Designing a minibinder against the acetoin utilization protein AcuB

A phenylalanine on a surface helix is the landmark of this site on AcuB from Deferribacterales. A leucine and a valine extend the hydrophobic patch around it, and several acidic side chains lie along the edges.

Target sequence: MFVKDWMTKNVITVFPDTKIDTAAYIMLSKNIKHLPVVNSEKELLGIVVKSDIREVMPESTIDKKEDLSDKKPVFVKDIMSNEVVSINENDTLEDALLFIYQGRIGALPVVDDVNRVVGIISRYDILKAMVAIMGLEEPGSRVDVVLEDRPGMLELLAKEFKELDINIISVIVSNTGDKKRIVSIRFDGLFKHKVEEHLKSKGFKIYYPWKS

Starting binder, 71 residues: MLTLKEKVKKILEKPGFSYEELAELYKEAKKEGKDILFWHYAKAILRKVRKKNPGYPEFLVLYHEVKKIAN

Predicted structure:
């Protein structure tokens, strides 16, 4: 899972000399909140966000109409963030997730190896990727299995799905911190009872959140 | 005076770079509210140095070691 596979590729950008009312119009008309700021070579210079424009425009243009004759235009370069956090298109999705989470960032500009903007990746793009990784759009059943936190335990579980000839849709390993792991498996078909009975017969412990 | 980016670069470009030096810089950046910029620069510079030196750690390895020492 890589940034380029989940990013929005048709990213709308602006220039440092773009007027902020033009940037606001773009955000409104395209229903977007983030605009990467680029030079003529499409190299990333900064970012402007909707909230930054709203704070400047109400104060610079709103109070009285007669005050507008004394105001100079405000440009994107006047309000943009110059120390912009970005991510490379070939970086992992986990790296993008980490930056968005740790930085509380709504979206990251995506760049190539020469700092040209090639896309933007948002919190929503990350959520879409998680839906795909977890296989949530595929119908299927789920089992939660308690395993010891040691090598080879996942192989033992996977062997039983092979013996049953049941395809696995997704595998999620949770770290409980007590030298145990909960392995959550989504699998094809309507075989939940059959899978649970088989795993129990082989000595696996199935986790039920309502049992202690 | 060196910028945060230049400080990160100086540490990481040294052969056999010091995790202790990185962790001290991380703590300084965090106190100034610049921890996400520290990670951004560390990741970008690490990407470049790993092309020349494949023995350098991957970003998540560096991230966890720095955080472990900074605690």
């Amino acid at each position: 899972m890589f940034v380029k596979d989940w990013m929005t590729k048709n990213v709308i950008t602006v220039f440092p000399d773009t007027k902020i009312d033009t940037a606001a119009y773009i955000m409104l008309s395209k229903n977007i909140k983030h605009l990467p700021v680029v030079n003529s070579e499409k190299e990333l210079l900064g970012i402007v966000v909707k909230s930054d424009i709203r704070e400047v425009m109400p104060e610079s243009t709103i109070d009285k109409k007669e005050d507008l004759s004394d105001k100079k235009p405000v440009f994107v370069k006047d309000i943009m963030s110059n120390e912009v956090v970005s991510i490379n298109e070939n970086d992992t999705l986990e790296d993008a997730l980490l930056f968005i989470y740790q930085g509380r960032i709504g979206a990251l500009p995506v760049v190539d190896d020469v700092n040209r903007v090639v896309g933007i990746i948002s919190r929503y793009d990350i959520l879409k990727a998680m839906v795909a990784i977890m296989g949530l759009e595929e119908p299927g059943s789920r089992v939660d299995v308690v395993l010891e936190d040691r090598p080879g335990m996942l192989e033992l579980l996977a062997k039983e799905f092979k013996e049953l000839d049941i395809n696995i849709i997704s595998v999620i390993v949770s770290n409980t911190g007590d030298k145990k792991r909960i392995v959550s498996i989504r699998f094809d078909g309507l075989f939940k009872h059959k899978v649970e009975e088989h795993l129990k017969s082989k000595g696996f412990k199935i986790y039920y959140p309502w049992k202690s | 005076m060196l910028t945060l980016k230049e400080k990160v670069k100086k540490i990481l470009e040294k052969p056999g770079f010091s995790y202790e030096e990185l962790a001290e810089l991380y703590k300084e950046a965090k106190k100034e509210g610049k921890d996400i910029l520290f990670w951004h620069y560390a990741k970008a510079i690490l990407r470049k140095v790993r092309k020349k030196n494949p023995g350098y750690p991957e970003f998540l390895v560096l991230y966890h070691e720095v955080k472990k020492i900074a605690n």

All structures here are predicted, and each outcome is a computed estimate of interface quality, with nothing measured at the bench.

The binder's third helix runs across target V85 and F99 and points basic side chains at target D91, D95 and D113. Its fourth helix meets target L98, F99 and Q102. Substitutions are always in the binder, and each mutant is made from and compared with the running best, initially the starting design.

1. H40V/K43L changes two residues in helix 3. H40 rests against target V85 and S86 and hydrogen bonds to the S86 backbone, while K43 lies against target F99 and forms salt bridges with D91 and D95. The modelled interface deteriorates sharply, and the binder cannot be placed reliably. Neither new side chain can make those polar contacts, which may be the cause, though the two effects are not separated.

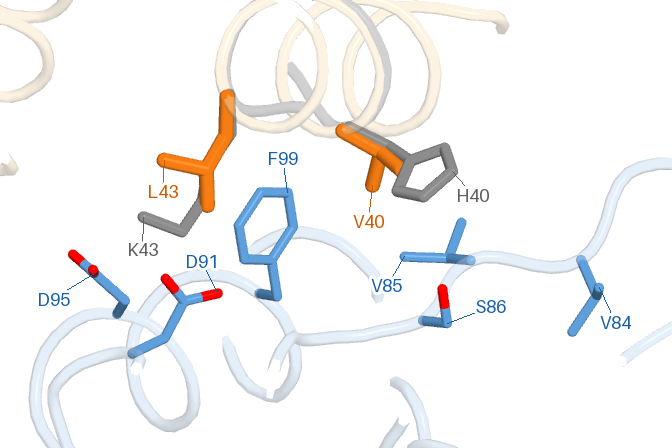
H40V/K43L overlaid on the starting pose near target V85, S86, D91, D95 and F99, with old side chains gray, new ones orange and target residues blue. The close-ups each come from a single predicted structure, whose polar contacts are dashed; the description keeps to bonds found in a majority of the models.

2. K43N/L60N replaces the lysine that bridges target D91 and D95, along with a helix 4 leucine that only grazes target D95 and L98. The modelled interface holds about level. N43 hydrogen bonds to D91 and still touches F99, N60 makes no lasting contact, and binder R47 loses its bonds to target N88 and D113. A positive charge at position 43 therefore seems dispensable. The starting design remains the running best.

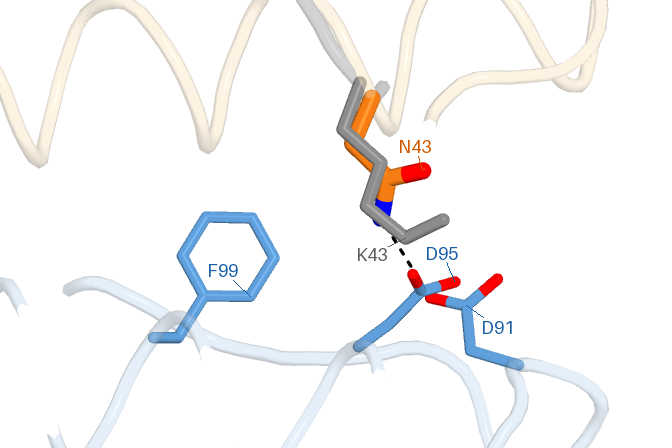
K43N beside target D91, D95 and F99.

3. K43L/F59I alters two residues that both lean on target F99, one from each helix. Here the modelled interface deteriorates. L43 still touches target D91, D95 and F99, but I59 leaves F99 and merely brushes D95, and R47 again loses its bonds to N88 and D113. A plausible reason is that the compact, beta-branched isoleucine cannot reach where the ring did.

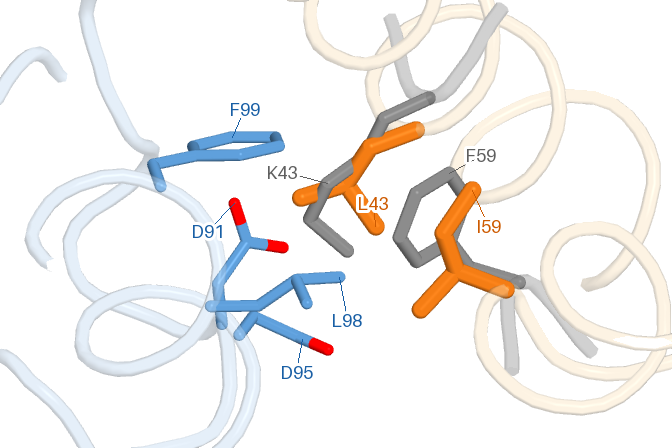
K43L/F59I with target D91, D95, L98 and F99.

4. F59V/Y63I stays within helix 4, where F59 touches target F99 and Y63 sits against target L98 while hydrogen bonding to Q102. The modelled interface deteriorates. V59 only skims target D95, I63 has no consistent partner, and the same R47 bonds disappear. The smaller side chains probably leave the hydrophobic patch poorly covered.

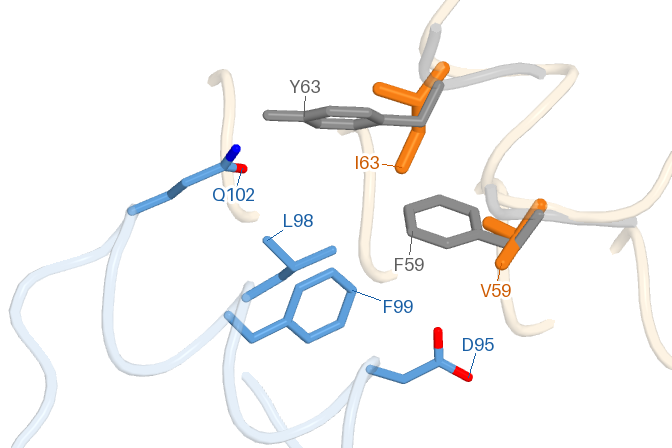
F59V/Y63I facing target D95, L98, F99 and Q102.

5. K43F/R47K changes the lysine over target D91, D95 and F99, and the arginine one turn along, which hydrogen bonds to target N88 and pairs with D91 and D113. The result is a large deterioration of the modelled interface, with no dependable binding geometry. Lysine keeps the charge but lacks arginine's broad hydrogen-bonding group, and a rigid ring may fit badly beside the aspartates. Either could be responsible.

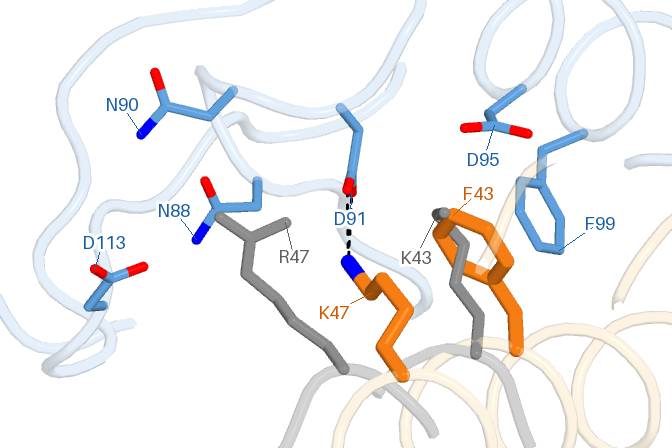
K43F/R47K among target N88, D91, D95, F99 and D113.

6. K43V/R47S puts short side chains at the same positions, which between them form salt bridges to target D91, D95 and D113. The modelled interface deteriorates severely, and the binder's position becomes uncertain. Valine and serine likely offer too little reach, and no charge, for this acidic stretch.

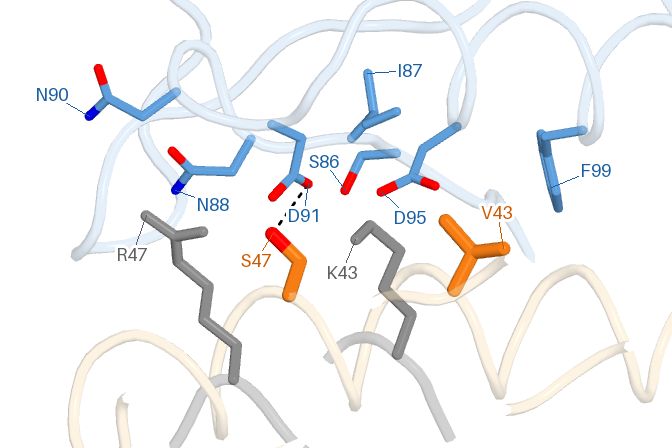
K43V/R47S near target N88, D91, D95 and F99.

7. L37Y/F59L swaps a helix 3 leucine touching target E83 and the phenylalanine touching target F99. The modelled interface deteriorates. Yet Y37 contacts target E83 and V85 and hydrogen bonds to the E83 backbone, binder Y41 gains a hydrogen bond to E83, and L59 sits against target D95 and F99. These contacts do not explain the decline, so added hydrogen bonds are no guarantee of progress.

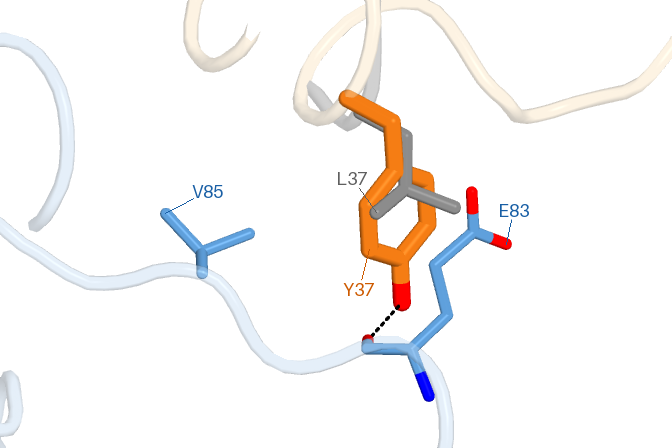
L37Y next to target E83 and V85.

8. K43E/Y63L reverses the charge facing target D91 and D95 and replaces the tyrosine that meets target L98 and Q102. A steep deterioration of the modelled interface follows, leaving no trustworthy contacts to inspect. Repulsion between E43 and the aspartates is a likely contributor, and leucine also cannot keep the hydrogen bond to Q102.

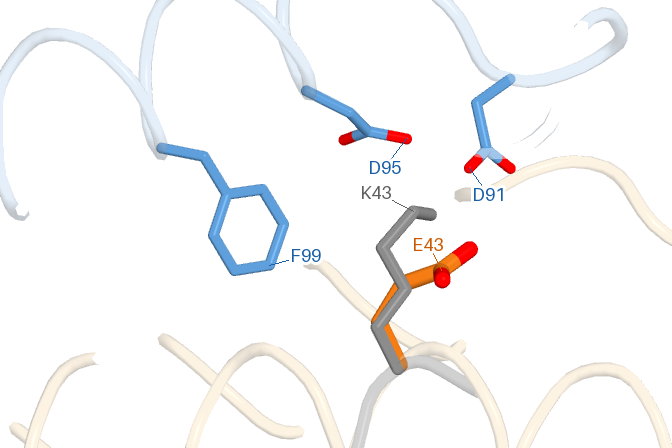
K43E overlaid on the starting pose, with target D91, D95 and F99.

9. K43E/R47K combines that charge reversal with lysine in place of the arginine that engages target N88, D91 and D113. The modelled interface deteriorates sharply, and no clear arrangement emerges. With Y63 intact this time, the trouble probably lies at the acidic edge, although neither substitution is tested alone.

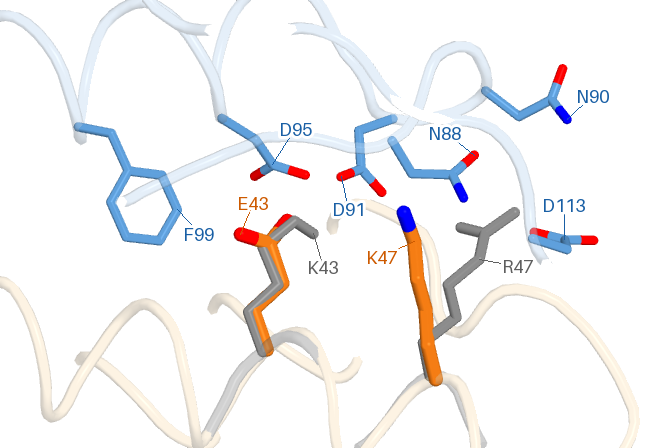
K43E/R47K overlaid on the starting pose, with target N88, D91, D95, F99 and D113.

10. H40N/K43L replaces the histidine at target V85 and S86 and the lysine at target D91, D95 and F99. The modelled interface improves, and this mutant becomes the running best. N40 keeps the hydrogen bond to the S86 backbone and touches V85 and F99, while L43 retains the lysine's neighbours without its salt bridges. Mutant 1 differs only in having valine at position 40, so asparagine is clearly preferred there, probably because it can bond to that backbone.

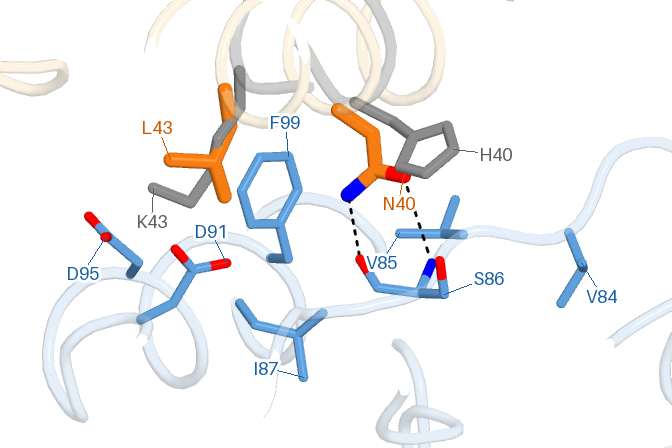
H40N/K43L with target V85, S86, D91, D95 and F99.

11. K34M/I36S changes the early part of helix 3. In the running best, K34 forms a salt bridge with target E83, and I36 nestles against target V85, Q102 and G103. The modelled interface deteriorates greatly, and the binder has no reliable placement. Losing a charge pair and a hydrophobic contact together may loosen this end of the helix.

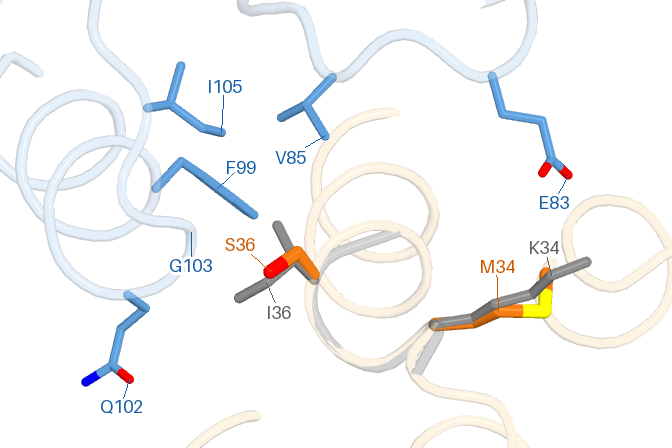
K34M/I36S overlaid on the running best's pose, with target E83, V85, Q102 and G103.

12. K34S/R47L exchanges the lysine paired with target E83 and the arginine that now touches target N88 and pairs with D91. The modelled interface deteriorates heavily, with the docking left unresolved. Both salt bridges become impossible, which suggests that this acidic surface needs at least one of these basic partners.

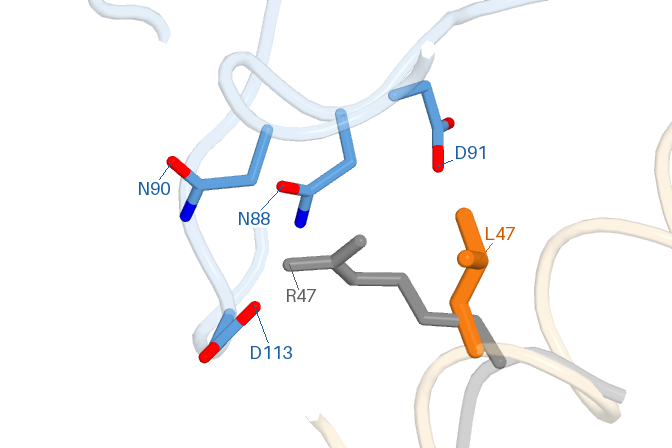
R47L overlaid on the running best's pose, with target N88, N90, D91 and D113.

13. E13S/N40S changes a helix 1 glutamate with no regular target contact and the asparagine bonded to the target S86 backbone. The modelled interface is essentially unchanged. S13 stays out of contact, S40 keeps the backbone bond and touches target V85 and F99, and binder L37 picks up target V84. This supports the idea that a small hydrogen-bonding side chain suits position 40. Neither substitution is carried forward.

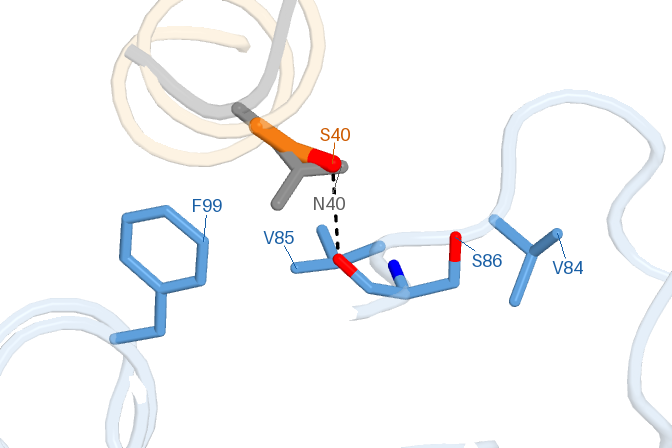
N40S beside target V84, V85, S86 and F99.

14. F59L/L60W alters neighbours in helix 4, where F59 now rests on target L98 and F99 and L60 scarcely reaches target D95 and L98. The modelled interface improves, giving a new running best. L59 contacts D95, L98 and F99, while W60 lies against target E94 and L98 and hydrogen bonds to the E94 backbone. Binder W39 gains contact with L98, and Y63 regains its bond to target Q102. Against that, binder K51 loses its salt bridge to target D113, and binder E58 approaches the like-charged E94. Tryptophan's reach and ring NH plausibly help, but no mutant isolates it.

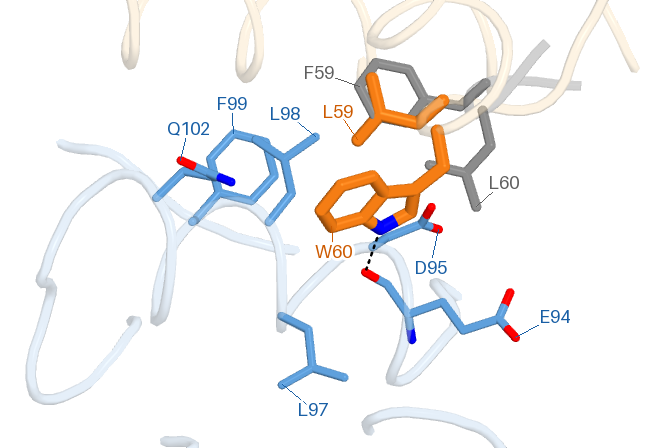
F59L/L60W against target E94, D95, L98, F99 and Q102.

15. K34L/R47F puts hydrophobic side chains in place of the lysine paired with target E83 and the arginine at target N88 and D91. The modelled interface deteriorates drastically, with no credible docked arrangement. The broader helix 4 contact apparently cannot make up for removing both charges.

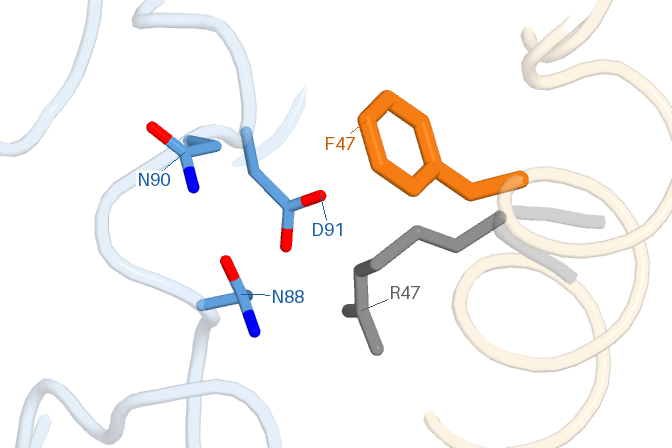
R47F overlaid on the running best's pose, with target N88, N90 and D91.

The best design overall is mutant 14, which carries H40N/K43L/F59L/L60W. Its modelled interface is greatly improved over the start and is predicted with confidence.

Final sequence: MLTLKEKVKKILEKPGFSYEELAELYKEAKKEGKDILFWNYALAILRKVRKKNPGYPELWVLYHEVKKIAN

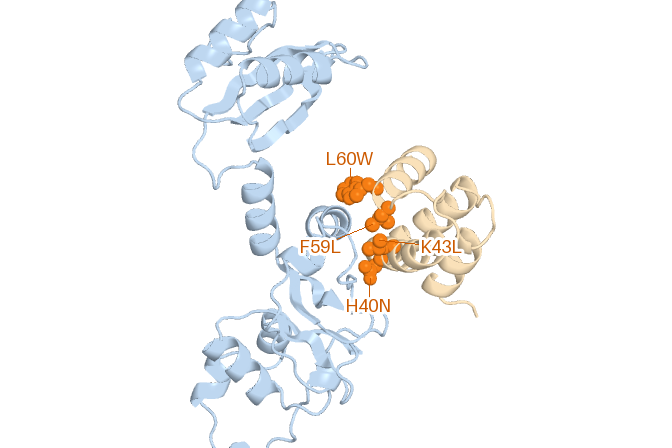
The whole final complex, with the target pale blue, the binder pale orange and the H40N/K43L/F59L/L60W side chains as orange spheres.

The predictions favor a binder that covers the target's hydrophobic patch broadly. Binder I36 sits by target V85, while W39, L43 and L59 surround target F99. Large aromatics with a hydrogen-bond donor, W60 and Y63, cover target L98 and bond to the E94 backbone and Q102, respectively. Position 40 does best with a small polar side chain, asparagine or serine, that meets the target S86 backbone. The leucines at 43 and 59 depend on context, since each also appears in mutants that fare worse.

At the edges, the predictions favor keeping binder K34 opposite target E83 and binder R47 opposite target N88 and D91. Every mutant that changes either deteriorates sharply, though always alongside a second substitution. With the same caveat, the things to avoid are an acid at 43, valine at 40, beta-branched residues at 59, and trimming back I36 or Y63.